# Interface mutations in a nanobody against a Clostridium DUF1450 domain-containing protein

Target, the DUF1450 domain-containing protein from Clostridium: MALHFCENNEYTDAAIEVLKKDIPESEINVEGCLGRCGECFCSGIAIINGNDATGDSLEELLEDIIKNLN

Starting nanobody (VHH), numbered sequentially along the chain: EVQLVESGGGLVQPGGSLRLSCAASDYTLSDHLTGWYRQAPGKGREFVAAIFYPGFTVYADSVKGRFTISRDNSKNTVYLQMNSLRAEDTAVYYCAALDPASLLWGYWGQGTQVTVSS

Backbone model:
């Protein structure tokens, strides 16, 4: 199962650094748009296990990712 | 085998404080996402707080400003400092650790009871 991050979001690099010991690098994908180009620039966005996770801060993005781990 | 053991629960008055501890064996807490969940009677488990590998912390909105998660790597222990406790914080508190193979919370402690009552 894989994590997908938007490369254009300001939180992507920080989120990957926080998760790197728990999620193998082969499961982390950085992509240009995720089909959500406007959101990539304005809010943090990731897809985890097929579910969208978003946040207006690194903390909010990570909280939403955690909620999708259940 | 991995074991997580919670302690520090008890009975406390509203407005009071408690510190919960989660000690781990056969699992290095400093390397992995670790968190606290709670479950009130008749309800599902609710996320409380988590601490990530580099020390970044995340909190549920209901506990922000009142609870603090921290870690002591020399003791392989994660803590939850709970301040300004309210009756709605009454629950069994569970320590949980991520199983990266499944991307799920795969390891759980047995829980410690926190009761907030006057």
């Amino acid at each position: 199962m894989a994590l997908h991050f938007c490369e254009n979001n300001e939180y992507t690099d920080a989120a990957i650094e926080v998760l790197k010991k728990d999620i193998p690098e082969s499961e982390i994908n950085v992509e240009g748009c995720l089909g959500r180009c406007g959101e990539c620039f304005c809010s943090g966005i990731a897809i985890i296990n097929g579910n969208d996770a978003t946040g207006d801060s690194l903390e909010e993005l990570l909280e939403d990712i955690i909620k999708n781990l259940n | 085998e991995v074991q997580l053991v919670e302690s520090g629960g008890g009975l406390v008055q509203p407005g009071g404080s408690l510190r919960l501890s989660c000690a781990a064996s056969d699992y290095t807490l400093s390397d992995h996402l670790t968190g606290w969940y709670r479950q009130a009677p008749g309800k599902g488990r609710e996320f409380v707080a988590a601490i990530f590998y580099p020390g970044f912390t995340v909190y549920a909105d209901s506990v922000k400003g009142r609870f603090t998660i921290s870690r002591d790597n020399s003791k392989n222990t994660v803590y939850l400092q709970m301040n300004s406790l309210r009756a709605e914080d009454t629950a069994v508190y569970y320590c949980a650790a991520l199983d990266p193979a499944s991307l799920l919370w795969g390891y759980w402690g047995q829980g410690t009871q926190v009761t907030v009552s006057s």

All structures were modelled, and every effect on binding should be read as a prediction rather than a measurement.

## The CDR3 and CDR2 loops

The first mutant carried L104I in the binder's CDR3, where leucine only grazed target L69 and N70. It ranked better than the starting design and became the baseline. Isoleucine made equally little contact, but its neighbors gained: binder P100 reached target P24, binder L103 reached target A2, and binder W105 hydrogen-bonded to the backbone of target I66. Binder L33 lost its contact with I66. The β-branched side chain may have helped indirectly, by reshaping the loop.

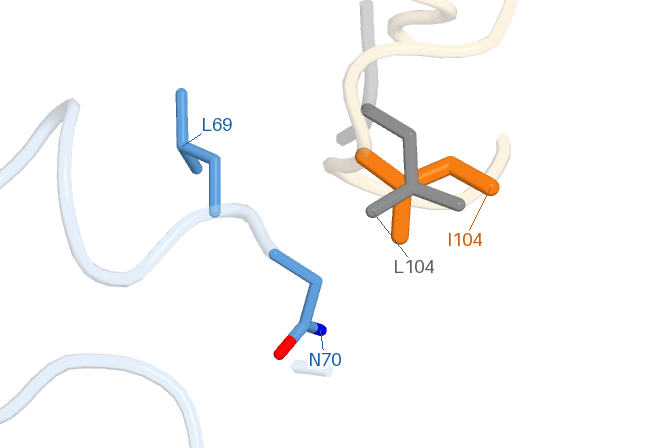
L104I beside target L69 and N70, with the old side chain in gray, the new one in orange and target residues in blue. Each close-up shows one of several predicted models, with close polar atoms joined by dashes; the description keeps to bonds found in a majority of the models.

V58H replaced a CDR2 valine that rested against the target's helical E59 and E63. The calculation strongly disfavored it. The complex could not be modelled reliably, so no contacts were available to explain the result, although a bulky imidazole may fit poorly against this helix.

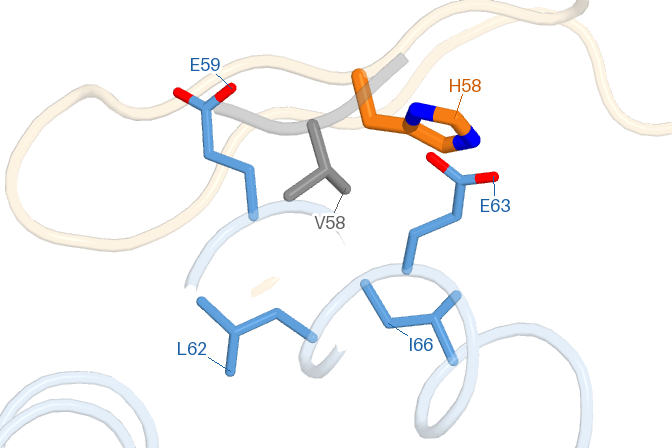
V58H with target E59, L62, E63 and I66.

F56V and L103R were tested together. In CDR2, F56 had covered target V18, L58, E59 and L62, while L103 in CDR3 had touched target A2, I23 and E27. Computed binding went down. Valine retained only V18, and arginine lay against target M1 and P24 and formed a salt bridge with E27. The new charge pair apparently could not offset the lost nonpolar packing, though the two effects were not separated.

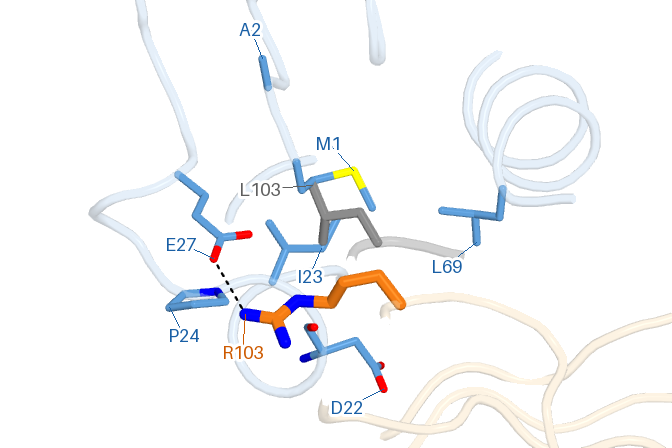
L103R with target M1, A2, I23, P24 and E27.

P54S removed a CDR2 proline that leaned on target V18. The modelled interface improved, and the mutation joined L104I in the baseline. Serine hardly reached V18, but binder L33 regained its contact with target I66. Direct packing therefore did not explain the gain; release from the proline ring's constraint may have let the loops settle more favorably.

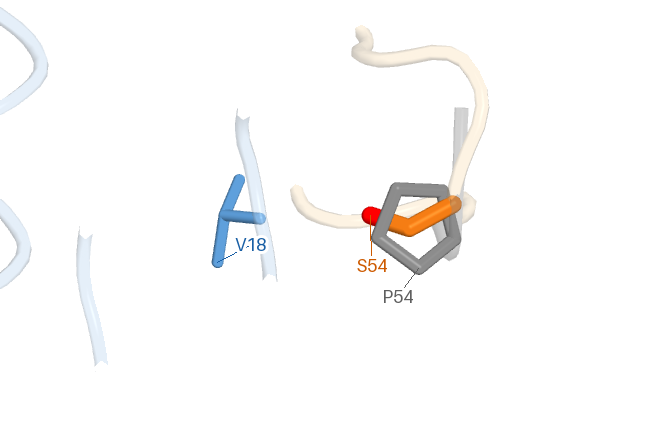
P54S next to target V18.

The next mutant combined F52S and T57S in CDR2. F52 had sat against target V18, L19, D22, L62 and I66, whereas T57 only brushed target E59. The pair was predicted to be harmful. S52 made only marginal contact with V18 and D22, and S57 had no consistent partner. Removing the phenyl ring from a largely hydrophobic patch was the likelier cause, although T57S may have contributed.

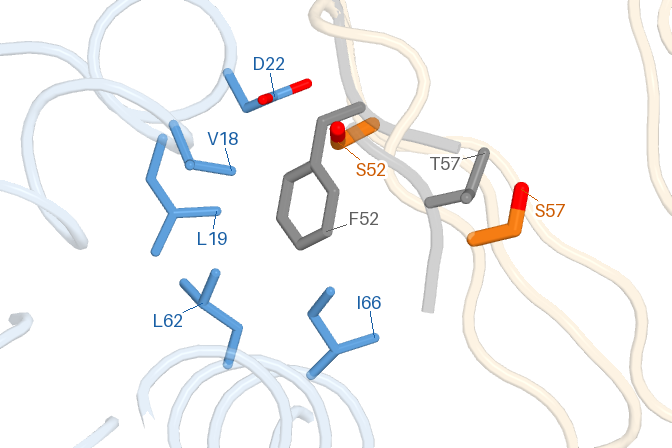
F52S and T57S with target V18, L19, D22, L62 and I66.

## CDR3 and the ends of the target chain

L103I and I104R altered adjacent CDR3 residues. L103 had contacted target A2, I23 and E27 and made a backbone hydrogen bond to target N49, and I104 had by then settled against target L69. The calculation favored this mutant, and both mutations were carried forward with P54S as the baseline. I103 kept the hydrogen bond and exchanged E27 for target P24, which binder P100 no longer touched. R104 lay along N49 and L69 and hydrogen-bonded to the backbone of target N70. Arginine's aliphatic stem and polar tip plausibly suited this mixed surface, but the gain could be assigned only to the pair.

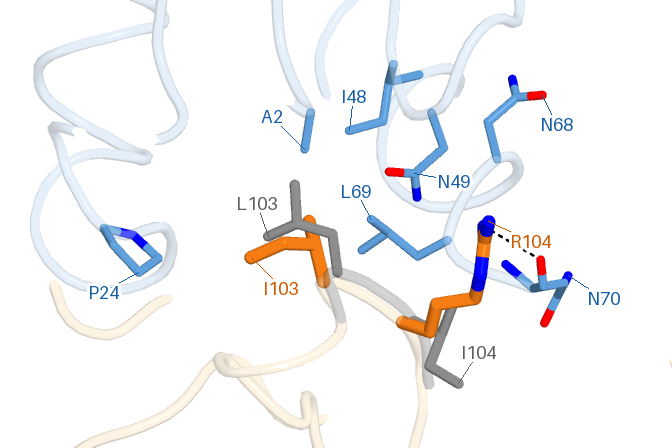
L103I and I104R with target A2, P24, N49, L69 and N70.

A50S was then paired with R104L. A50 in CDR2 had barely reached target I66, and R104 had engaged target N49, L69 and N70. The mutant ranked worse. Serine remained marginal at I66, leucine kept only L69, and binder L33 and I103 lost target I66 and P24, respectively. Leucine's lack of a side-chain hydrogen-bond donor offered one explanation, and a hydroxyl near the nonpolar I66 offered another.

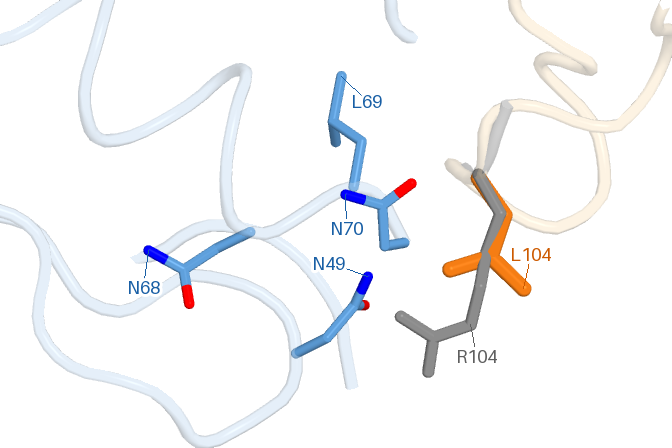
R104L with target N49, N68, L69 and N70.

## The aromatic residues of CDR2

F52W enlarged the binder ring that lay on target V18, L19, L62 and I66. The modelled interface deteriorated. Tryptophan kept these partners and added target D22, and binder F56 and V58 also gained contacts, while binder I103 lost target A2. The contacts did not readily explain the decline. The larger indole may have shifted the way the binder sat on the helices.

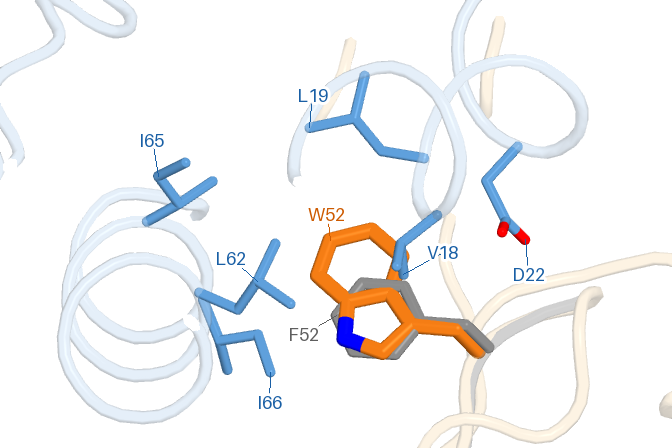
F52W among target V18, L19, D22, L62, I65 and I66.

F52Y added a hydroxyl to the same ring and was accompanied by L98G, at a CDR3 leucine that touched target D22 and L69. Computed binding fell sharply. Tyrosine preserved the ring's packing and hydrogen-bonded to the backbone of target L62, but glycine made no lasting contact. Binder I103 also lost target P24, and binder R104 lost target L69. Glycine may have left a gap and loosened CDR3, though a cost of burying the hydroxyl could not be excluded.

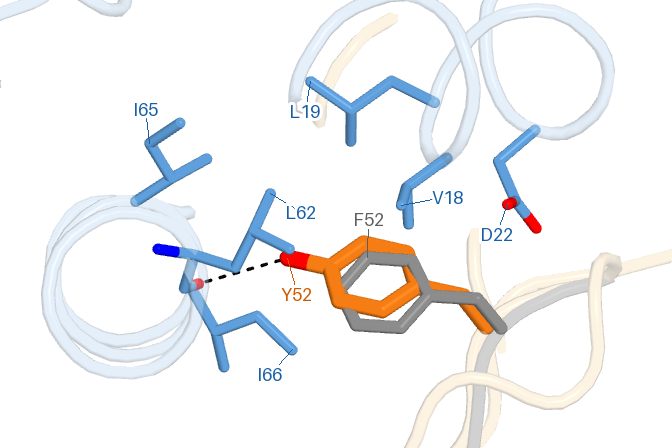
F52Y among target V18, L19, D22, L62, I65 and I66.

F56P and R104A changed both loops at once. F56 had rested on target V18, L58 and L62, and R104 had spanned target N49, L69 and N70. This mutant ranked far worse than the baseline. Proline reached only V18, and alanine only N70. Binder W105 traded its hydrogen bonds to the backbone of target I66 and L69 for one to N70. Lost packing at both sites probably contributed, and proline may also have distorted CDR2.

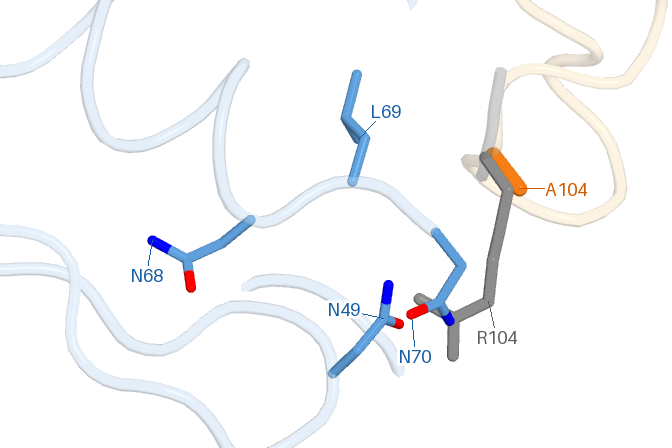
R104A with target N49, N68, L69 and N70.

## Polar side chains in CDR3 and CDR2

R104Y alone replaced the arginine that lay on target N49 and L69 and bonded to the N70 backbone. It was disfavored by the calculation. Tyrosine touched only N70, without the hydrogen bond. Binder I103 lost its backbone bond to N49, and binder L98 separated from L69. A rigid ring seemed unable to follow the path of the flexible arginine.

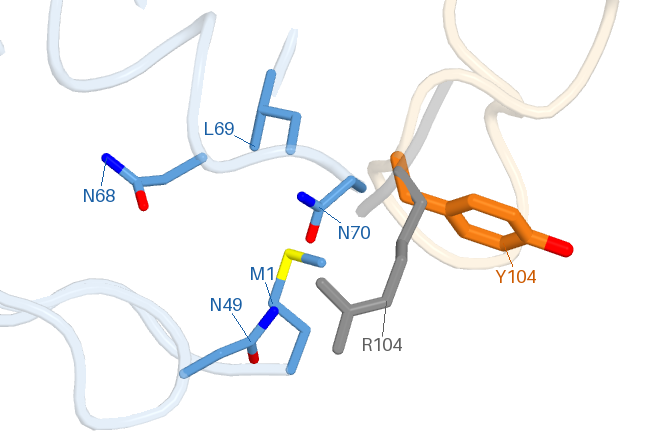
R104Y with target M1, N49, N68, L69 and N70.

S102T added a methyl group to a CDR3 serine that had no stable contact with the target. It was predicted to be harmless, with no clear benefit, and was not retained. Threonine likewise found no partner, consistent with a position outside the contact surface. Binder F56 gained a contact with target E59, to little apparent effect.

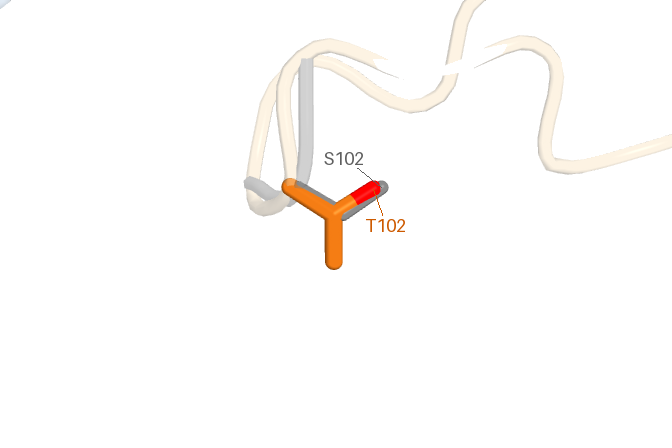
S102T, with no target residue near enough to be drawn.

S54R placed a long cationic side chain in CDR2, where serine had only skimmed target V18. The modelled interface deteriorated markedly. Arginine packed against V18 but brought its charge close to target K20, while binder L98 and I103 lost target L69 and A2, respectively. Repulsion probably outweighed the added packing. As with the original proline, closer contact with V18 from this position brought no advantage over serine.

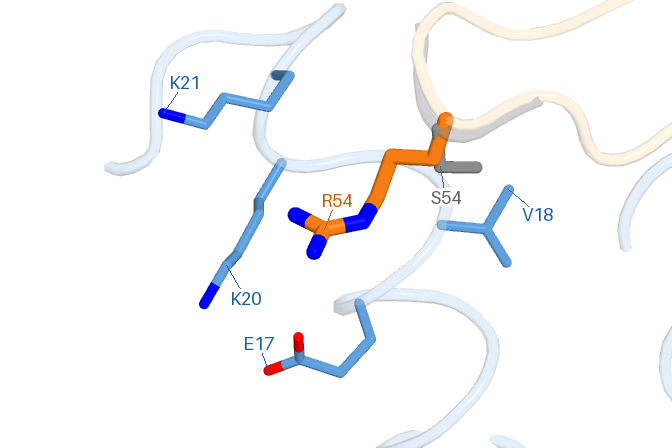
S54R with target E17, V18, K20 and K21.

R104W put an indole in place of the arginine contacting target N49, L69 and N70. Computed binding went down. Tryptophan lay against L69 and N70 but did not reproduce the hydrogen bond to N70. Binder I103 lost its bond to N49, and binder W105 lost those to target I66 and L69. Together with R104Y, this suggested that aromatic bulk here disturbed the hydrogen bonds of neighboring loop residues.

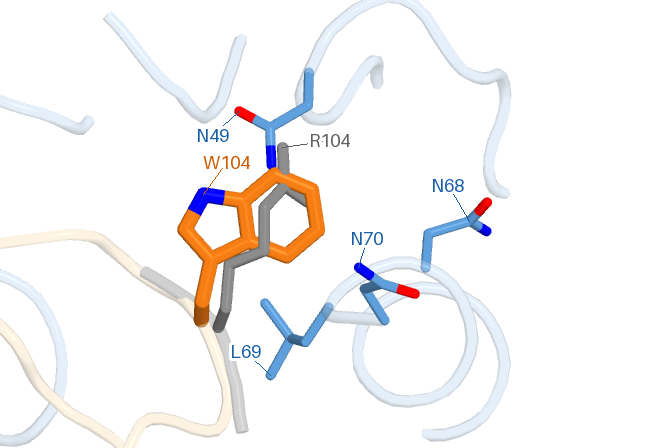
R104W with target N49, N68, L69 and N70.

## Nonpolar contacts across the binding loops

L33E in CDR1 and L98K in CDR3 replaced two leucines with charged residues. Both had packed against target D22. L33 had also made a backbone hydrogen bond to it and touched target I66, while L98 had touched target L69. The pair was predicted to be very harmful. No dependable binding arrangement emerged, so the cause remained uncertain. Glutamate might have been repelled by D22, and either charge could have been costly to bury beside I66 or L69.

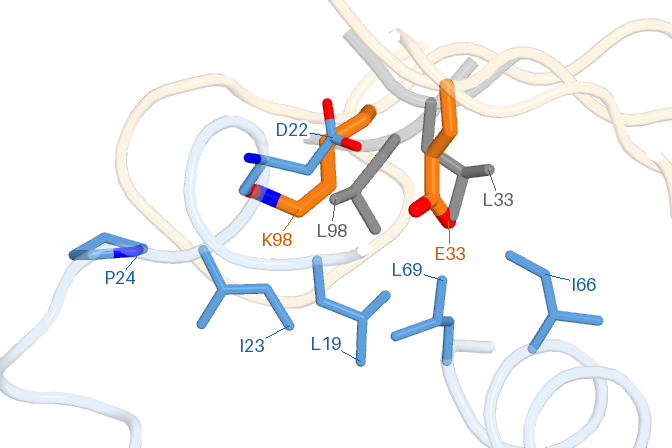
L33E and L98K with target L19, D22, I23, P24, I66 and L69.

F56Y was combined with I103A. F56 had covered target V18, L58 and L62, and I103 had contacted target A2, I23 and P24, with a backbone bond to target N49. The mutant ranked far worse. Tyrosine kept the phenylalanine's partners, whereas alanine lost all of the isoleucine's interactions and touched only target M1. The contacts pointed to the shortened CDR3 side chain, although the tyrosine hydroxyl was not tested alone.

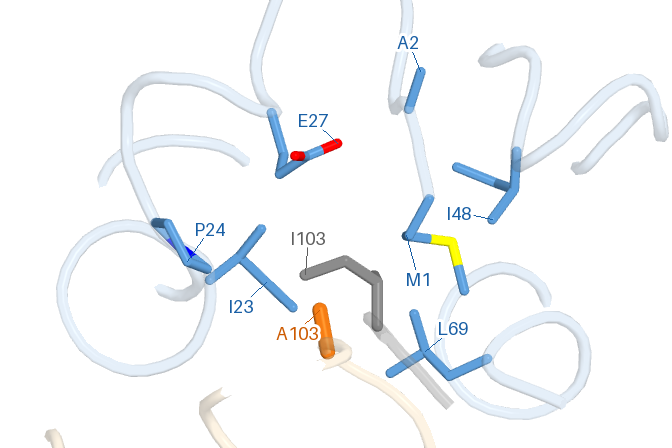
I103A with target M1, A2, I23, P24 and E27.

## The interface as a whole

The best design differed from the start by P54S, L103I and L104R, the last reached by way of isoleucine. It ranked far better than the starting nanobody, and its interface was predicted with moderate confidence.

Final sequence: EVQLVESGGGLVQPGGSLRLSCAASDYTLSDHLTGWYRQAPGKGREFVAAIFYSGFTVYADSVKGRFTISRDNSKNTVYLQMNSLRAEDTAVYYCAALDPASIRWGYWGQGTQVTVSS

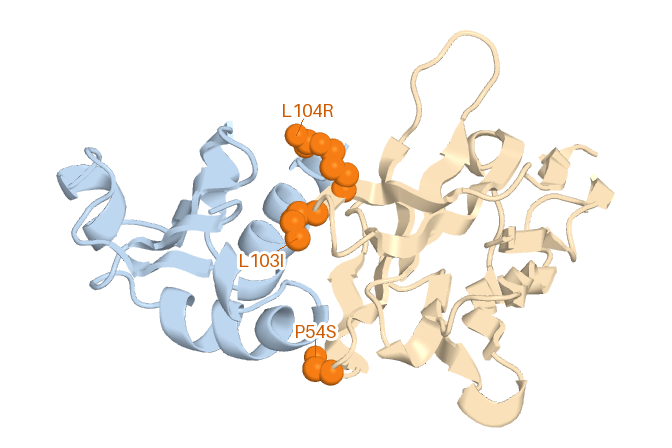
The final complex, with the target in pale blue, the binder in pale orange and the side chains changed by P54S, L103I and L104R as orange spheres.

The predictions favored a binder that covered the target's helical V18, L19, L58, L62 and I66 with phenylalanines at positions 52 and 56, supported by leucines at 33 and 98 around target D22. In CDR3, they favored a branched aliphatic residue at 103 against target A2, I23 and P24, and arginine at 104 to combine packing with a bond to the target backbone. Binder W105 added hydrogen bonds, framework F47 added packing, and framework K64 formed a salt bridge with target E59, although these positions were never varied. Serine fared best at binder position 54, and position 102 tolerated threonine.

The calculation disfavored arginine at 54 near target K20, histidine in place of valine at 58, tryptophan at 52 and aromatic rings at 104. Evidence from double mutants also argued against shrinking or charging the binder's hydrophobic contact residues. An added salt bridge or hydrogen bond did not rescue predicted binding in mutants that gave up this packing.